Fitting a nanobody to a phage head-tail adapter protein

The site on this head-tail adapter protein from Loktanella sp. 3ANDIMAR09 posed a problem of mixed chemistry. Its strands offered aromatic rings interspersed with positive charges, while a neighboring loop combined valines, charged side chains and exposed backbone. A binder had to cover the greasy parts without stripping water from polar groups and leaving them unpartnered.

Target sequence: MLSEEIAFYPLTGNTPDAARQKTTLRAVVRIGTGDNSSVTGGTSRGWGTRLSAGKGQAHVRRSGQVIPDFRKHDKVRLVDRVGQPFFEILTVHDGPSERIVLELGAT

Starting nanobody (119 residues): QVQLVESGGGLVQPGGSLRLSCAASGSSVSLDLMGWYRQAPGEQRESVASMTVKGTTLYADSVKGRFTISRDNAKNTVALQMNSLKPEDTAVYYCHAFRDTEDGYWQYWGQGTQVTVSS

Predicted structure:
Amino acid sequence: MLSEEIAFYPLTGNTPDAARQKTTLRAVVRIGTGDNSSVTGGTSRGWGTRLSAGKGQAHVRRSGQVIPDFRKHDKVRLVDRVGQPFFEILTVHDGPSERIVLELGAT
Amino acid sequence: QVQLVESGGGLVQPGGSLRLSCAASGSSVSLDLMGWYRQAPGEQRESVASMTVKGTTLYADSVKGRFTISRDNAKNTVALQMNSLKPEDTAVYYCHAFRDTEDGYWQYWGQGTQVTVSS
Repeated sequence: MLSEEIAFYPLTGNTPDAARQKTTLRAVVRIGTGDNSSVTGGTSRGWGTRLSAGKGQAHVRRSGQVIPDFRKHDKVRLVDRVGQPFFEILTVHDGPSERIVLELGAT
Repeated sequence: QVQLVESGGGLVQPGGSLRLSCAASGSSVSLDLMGWYRQAPGEQRESVASMTVKGTTLYADSVKGRFTISRDNAKNTVALQMNSLKPEDTAVYYCHAFRDTEDGYWQYWGQGTQVTVSS
């Protein structure tokens, strides 16, 4: 499972949130391709269900890095991908597990 | 305010070439990344090529070896040389840029230019 760098943009009302800092962190990210086939190979099925086009998930490990305060409507940028696309955080799953899961939507 | 203006789209036969150009007008600010996305009807917009202000380039696998991105930082322009065009390259091509500063970040999109590769 390969992690990648993401840039995190904390926002309030679509403007930068002065109380929280922009930062970078590592996450395992999967982005939907719009392919509705039930078979995508073995790798993508190990980490969740098939994603719709323009949707994604980022899995953030708590250990080994400082975890910012993720909130709905904040944005992330996928630094290592072509175009360095921006995604909006739609949902934050911050339970007792080792990982935080961010549901992402294309912007 | 930054505005992105594309040019160079059109109709071309398979195997042909087109050169897209994009200029950022209205400011001399440095753009941290400039690049190109494309969108075919009914499809999600996908990134094709990008280039940072420091010259780092990335290409979608489907265009590697055929497309070349270049950038003039002083003029805030980016170009996409598209060679060996295929019918699957048919799409609206959008210029994209972003600027990331201590005070915020900004994304800019052009209006798009149609590229049609007709067999």

Residues are numbered sequentially along each chain, with no antibody numbering scheme. All structures and outcomes here were computed by a structure prediction model, and none was tested in the lab.

In the starting complex, the nanobody's framework, CDR1 and CDR2 gathered around the target loop from R81 to Q84. CDR3 lay across the target's strand residues Y9, K75, R77 and F86 and reached its K22. A script chose the swaps, all in the nanobody. Each variant was made from and compared with the parent sequence, the best design up to that point, and its swaps were kept only if it ranked better.

1. F98I changed a CDR3 phenylalanine that rested against the target's R77, Q84 and F86. The calculation strongly favored this variant, and it became the parent sequence. I98 kept the packing with R77 and F86 and let go of Q84. A compact, beta-branched side chain probably fitted this space more comfortably than a broad ring, while still supplying a nonpolar surface.

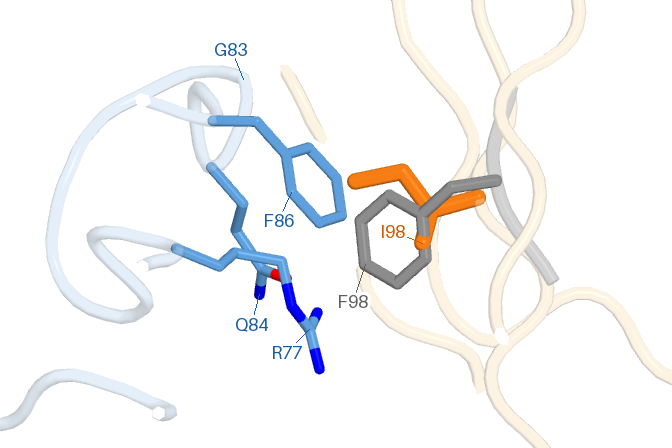
F98I near target R77, G83, Q84 and F86, with the old side chain gray, the new one orange and the target's residues blue. These views use one predicted model apiece and draw its polar contacts as dashes; the description keeps to bonds found in a majority of the models.

2. L33W+L58E replaced two leucines: L33 in CDR1, which touched target G83 and Q84, and L58 in CDR2, which lay on target R81 and V82. The variant ranked far worse, and the model could not place it reliably. Tryptophan may have crowded the loop, or glutamate may have made a poor neighbor for V82 despite the nearby arginine. The two effects could not be separated.

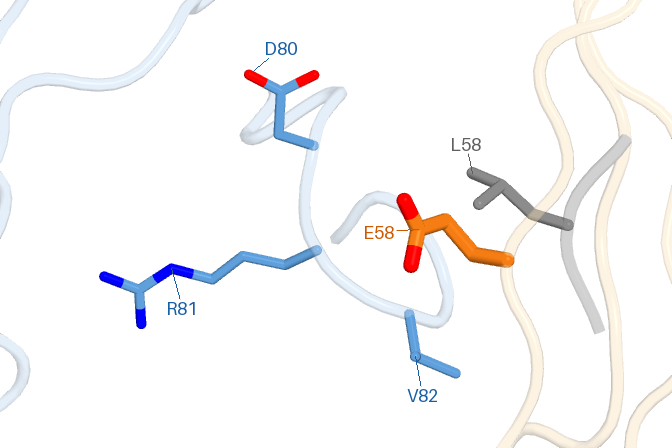
L58E beside target D80, R81 and V82.

3. T56R+R99K altered a CDR2 and a CDR3 residue, neither in steady contact with the target. The pair outperformed the parent in silico, and both swaps were carried forward. R56 packed against target D80 and formed a salt bridge with it, whereas K99 made no stable contact. In CDR3, D103 now met target P16 and the G104 backbone hydrogen-bonded to target K22, although D100 stopped packing on target Y9. The new charge pair was a plausible source of the gain, but neither swap was tested alone.

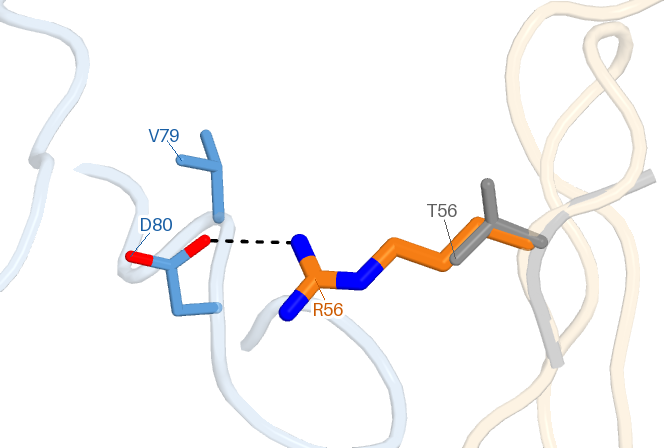
T56R with target V79 and D80.

4. S50K exchanged a CDR2 serine that hydrogen-bonded to the backbone of target G83. It was heavily disfavored by the calculation, which found no convincing arrangement of the complex. Serine is short enough to sit right against another chain's backbone. A long, charged lysine probably had neither room nor a suitable partner there.

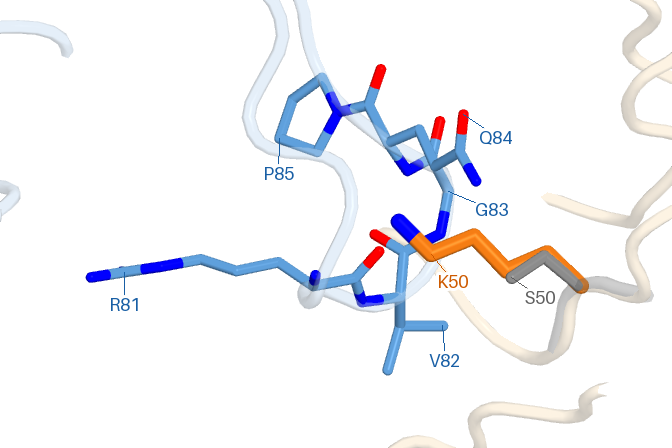
S50K, overlaid on the parent's pose, with target residues R81 through P85.

5. L33N put an amide in place of the CDR1 leucine covering target G83 and Q84. This swap was expected to reduce affinity sharply. N33 hydrogen-bonded to Q84 and packed against it, but no longer covered G83. Framework S47 also lost its bond to the G83 backbone, and the CDR3 contacts of D103 and G104 disappeared. Leucine's nonpolar cover for the loop was apparently worth more than the new hydrogen bond.

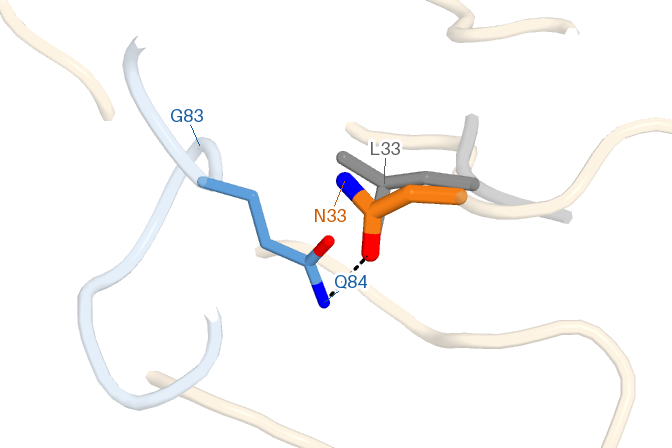
L33N next to target G83 and Q84.

6. L33N+D103Y combined that swap at the G83 and Q84 contact with a change to the CDR3 aspartate resting on target P16. The combination fell far below the parent in the ranking. N33 touched only Q84, Y103 merely grazed P16, and G104 lost its bond to target K22. Aromatic rings often stack well on proline, but this one made little contact. Since L33N had been costly alone, the tyrosine's own effect remained unclear.

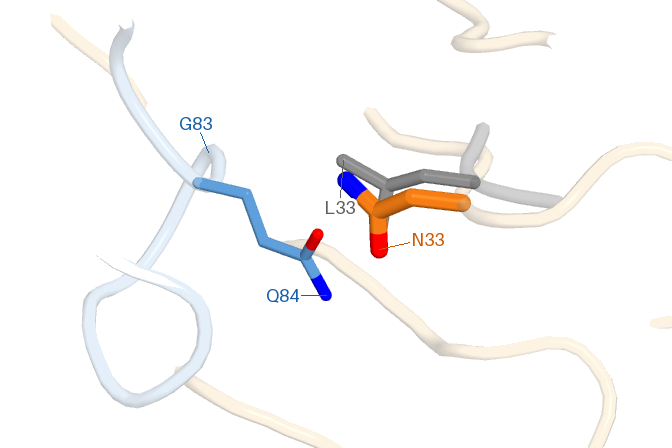
L33N, from the variant with D103Y, beside target G83 and Q84.

7. R56D+Y105F reversed the charge paired with target D80 and removed the hydroxyl from a CDR3 tyrosine that packed on target Y9 and F86 and hydrogen-bonded to target K75. The variant underperformed by a wide margin in silico. D56 had no lasting contact, as might be expected of an acid near another acid. F105 packed against target Y9, L11, K75 and F86 but could not make the hydrogen bond. Either lost polar interaction, or both, could have mattered.

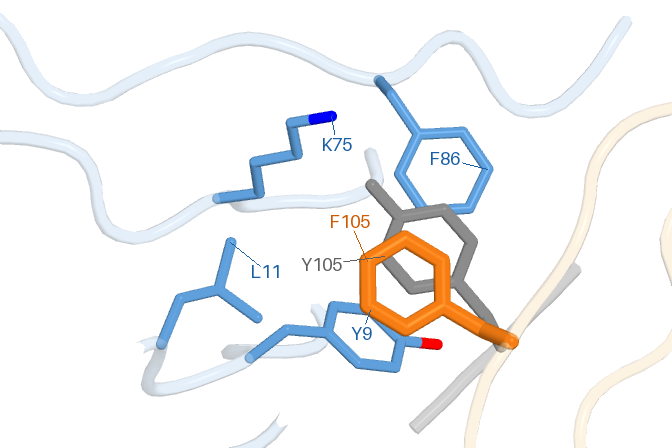
Y105F among target Y9, L11, K75 and F86.

8. S30I changed a CDR1 serine that had no regular contact with the target. The ranking was essentially unchanged, so the parent kept its serine. I30 also stayed clear of the target, while R56 lost its packing on target D80 but retained the salt bridge. Extra hydrophobic surface presumably offered little where there was nothing to bury it against.

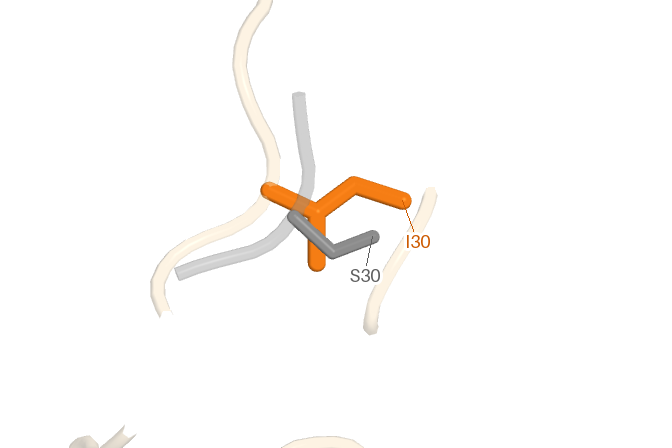
S30I, with no target residue close enough to be drawn.

9. I98L substituted an isomer for the CDR3 isoleucine set against target R77 and F86. It ranked much worse. L98 touched the same residues, and elsewhere L58 gained contact with target D80 while G104 lost its bond to target K22. These changes hardly explained so large a drop. Moving the branch one carbon away from the backbone may have spoiled a close fit or altered how CDR3 sat.

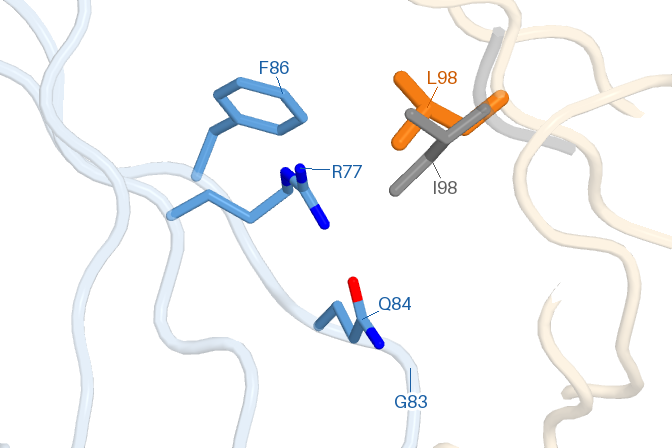
L98 replacing I98 near target R77, G83, Q84 and F86.

10. L33N+V53S made polar both the leucine over target G83 and Q84 and a CDR2 valine with no consistent target contact. The calculation strongly disfavored the pair. S53 found no partner, N33 touched Q84 alone, and S47 again lost its bond to the G83 backbone. The pattern resembled L33N by itself, suggesting that the missing leucine was enough to account for the loss.

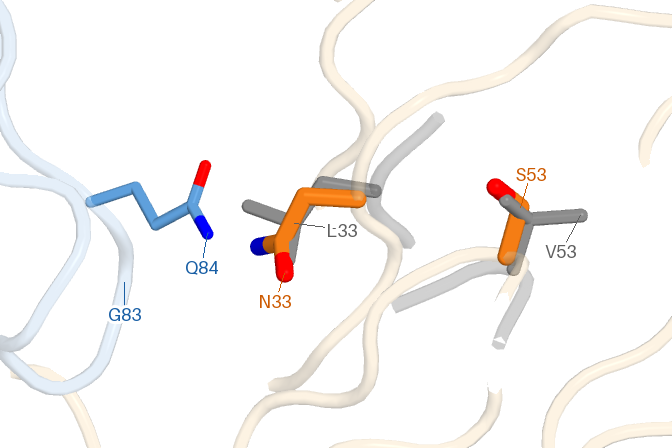
L33N and V53S, with target G83 and Q84.

11. D100Y replaced the CDR3 aspartate that formed salt bridges with target K22 and R77 and a hydrogen bond with target Y9. A large loss of affinity was predicted, and no dependable binding geometry emerged. The small carboxylate had been well matched to this cluster of positive charges and hydrogen-bond donors. Tyrosine removed the charge and added bulk, and either could have disrupted the fit.

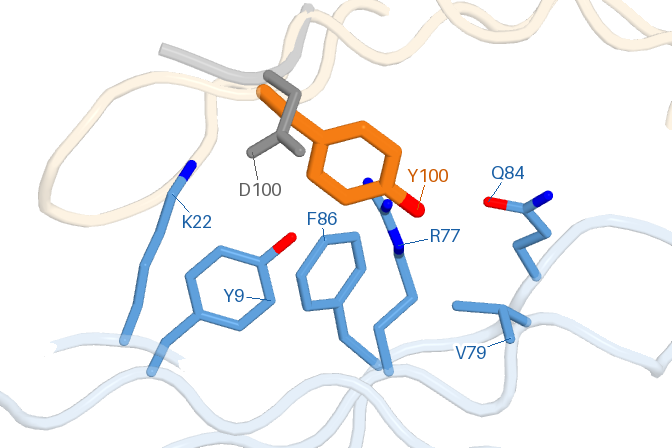
D100Y, superimposed on the parent's pose, near target Y9, K22, R77 and F86.

12. I98Q introduced a polar side chain where isoleucine met target R77 and F86. In silico, it badly underperformed the parent. Q98 still touched F86 and hydrogen-bonded to the backbone of target G83 and Q84, but it left R77 and the nanobody shifted on the target. Framework Y37 lost its own bond to G83. The new hydrogen bonds seemed to come at the expense of the existing fit.

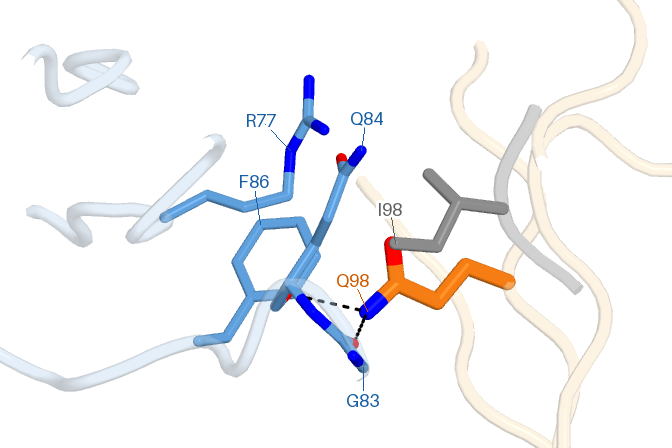
I98Q with target R77, G83, Q84 and F86.

13. L33N+Q107E changed the leucine at target G83 and Q84 along with a CDR3 glutamine leaning on target F86. This variant ranked far worse. E107 maintained the F86 contact without gaining a salt bridge, while N33 left G83 uncovered and S47 lost its bond there. The glutamate evidently did not rescue L33N, but whether it carried a cost of its own was unknown.

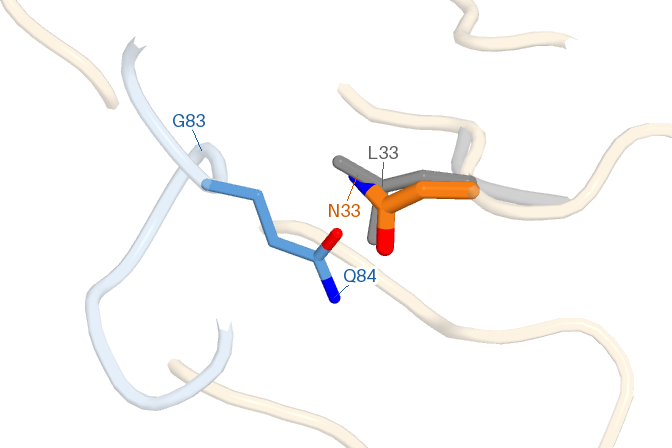
L33N, from the variant with Q107E, near target G83 and Q84.

14. I98S+G104R altered two CDR3 residues, the isoleucine against target R77 and F86 and the glycine whose backbone bonded to target K22. Affinity was expected to fall steeply, and the model settled on no trustworthy placement. Serine would have given up most of the nonpolar packing. Arginine would have restricted the backbone and brought positive charge near K22, so either swap could have been responsible.

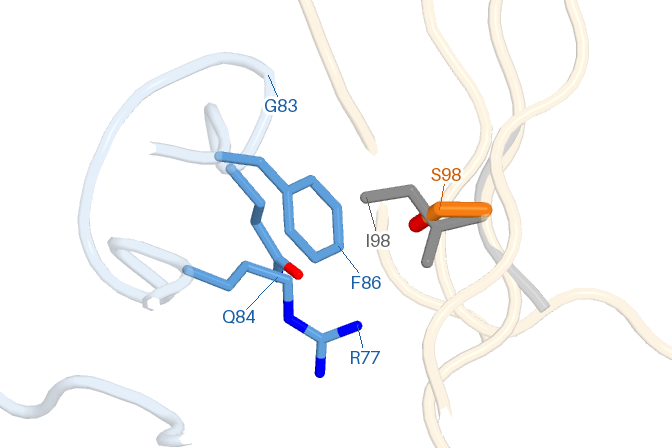
I98S, laid over the parent's pose, with target R77, G83, Q84 and F86.

15. S50D placed a carboxylate where the CDR2 serine bonded to the backbone of target G83. The calculation disfavored it by a large margin. D50 kept a hydrogen bond to G83 and added contact with target V82, but L33 came away from G83 and R56 stopped packing on target D80. With both lysine and aspartate faring poorly, this position appeared to have little tolerance for added charge or size.

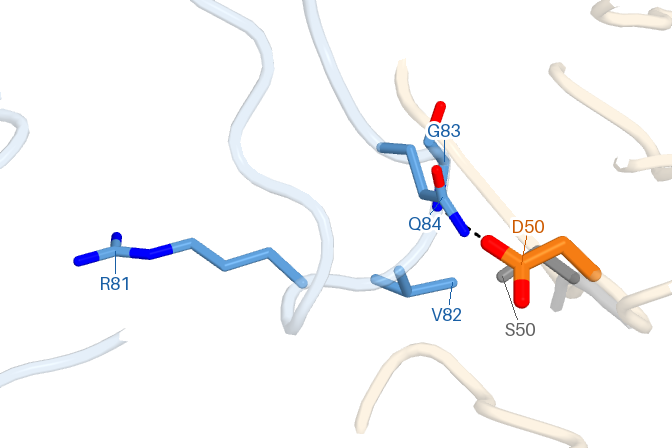
S50D beside target R81, V82, G83 and Q84.

16. L58I+Q107I put isoleucines at the CDR2 contact with target R81 and V82 and the CDR3 contact with target F86. The result was a much worse ranking. I58 kept its neighbors and added target D80, and I107 still lay on F86. However, Y37 lost its bond to target G83, and R56 traded packing on D80 for a bond to the backbone of target V79. The loop's seating may have been disturbed, though the blame could not be assigned to one swap.

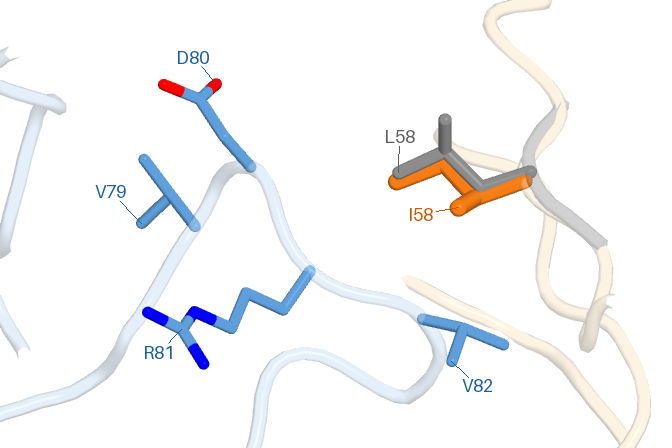
L58I with target V79, D80, R81 and V82.

17. D103W installed a large aromatic ring at the CDR3 position touching target P16. It performed on a par with the parent in silico and was not adopted. W103 packed on P16 just as the aspartate had. That such different side chains ranked alike suggested a peripheral position with space to spare and little dependence on charge.

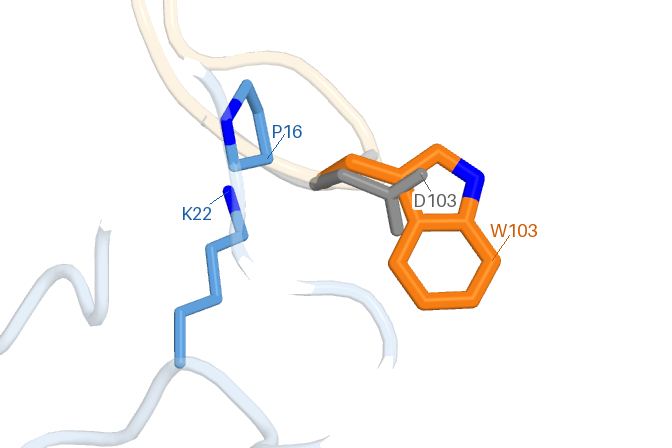
D103W near target P16 and K22.

18. S50T+D103E added one carbon each to the serine bonded to target G83 and the aspartate on target P16. The pair was strongly disfavored by the calculation. T50 preserved the hydrogen bond and E103 only brushed P16, but the nanobody moved: L33 left G83, and Y37 and S47 lost backbone bonds to target G83 and V82, respectively. Given that position 103 had accepted tryptophan, crowding by threonine's methyl was the likelier cause, though it was not isolated.

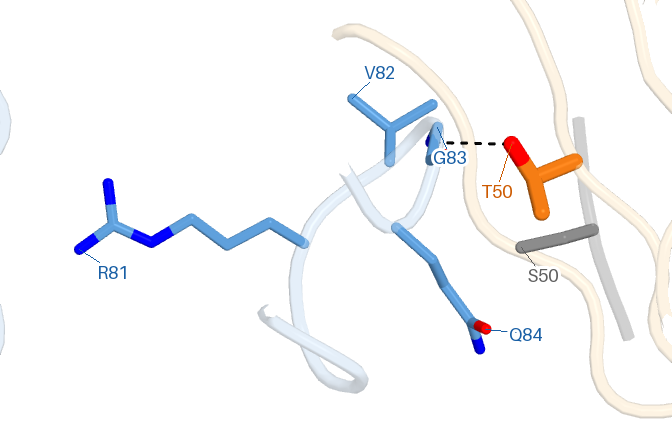
S50T alongside target R81, V82, G83 and Q84.

19. T52Y+I98G enlarged a CDR2 threonine that just reached target Q84 and deleted the side chain packed against target R77 and F86. The variant ranked far below the parent. Y52 packed on target V79 and bonded to its backbone, while G98 made no stable contact. The nanobody slid, and L33 and Y37 both lost their packing on target G83. Emptying position 98 probably hurt, although the tyrosine could also have displaced the loop.

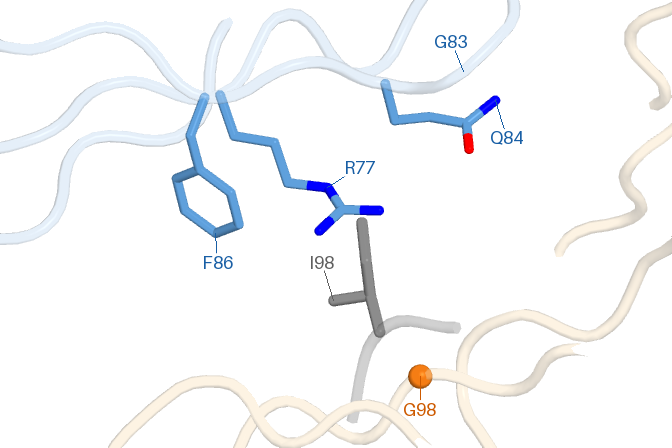
I98G with target R77, G83, Q84 and F86.

The best design overall came from variant 3 and carried F98I+T56R+R99K. It ranked far better than the starting nanobody, and its interface was predicted with confidence.

Final nanobody: QVQLVESGGGLVQPGGSLRLSCAASGSSVSLDLMGWYRQAPGEQRESVASMTVKGRTLYADSVKGRFTISRDNAKNTVALQMNSLKPEDTAVYYCHAIKDTEDGYWQYWGQGTQVTVSS

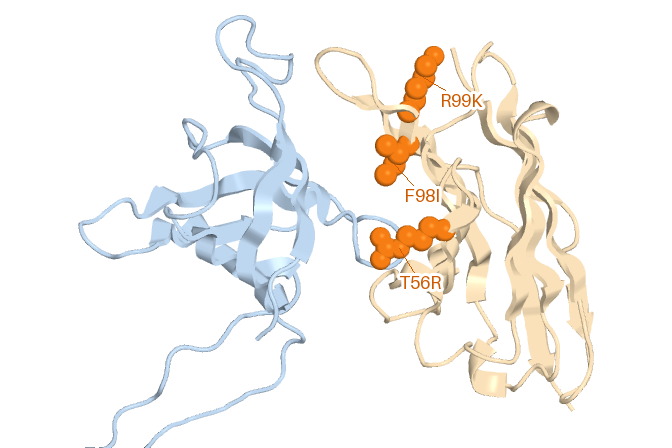
The whole final complex, with the target pale blue, the nanobody pale orange and the side chains that differ from the start as orange spheres.

On the target's strands, the predictions favored isoleucine at nanobody position 98, against R77 and F86, over phenylalanine, leucine or glutamine. They also favored keeping the acidic D100 paired with target K22 and R77. The nanobody's Y105 and Q107 completed the cover of target F86, with Y105 also bonding to target K75, though neither was changed alone.

Around the target's V82 to Q84 loop, the predictions favored a nonpolar leucine at nanobody position 33 and a small, neutral serine at 50. Framework Y37 and S47, never swapped, supplied further backbone hydrogen bonds. L58 over target V82 and a positive R56 facing target D80 belonged to the preferred design, with evidence only from paired swaps. Positions 30 and 103 each accepted a bulkier residue without benefit.

The calculations argued against charge or bulk at 50, a polar replacement at 33 or 98, and loss of the acid at 100. Above all, they favored a close fit around target G83 and F86, and new hydrogen bonds or extra contacts did not make up for disturbing it.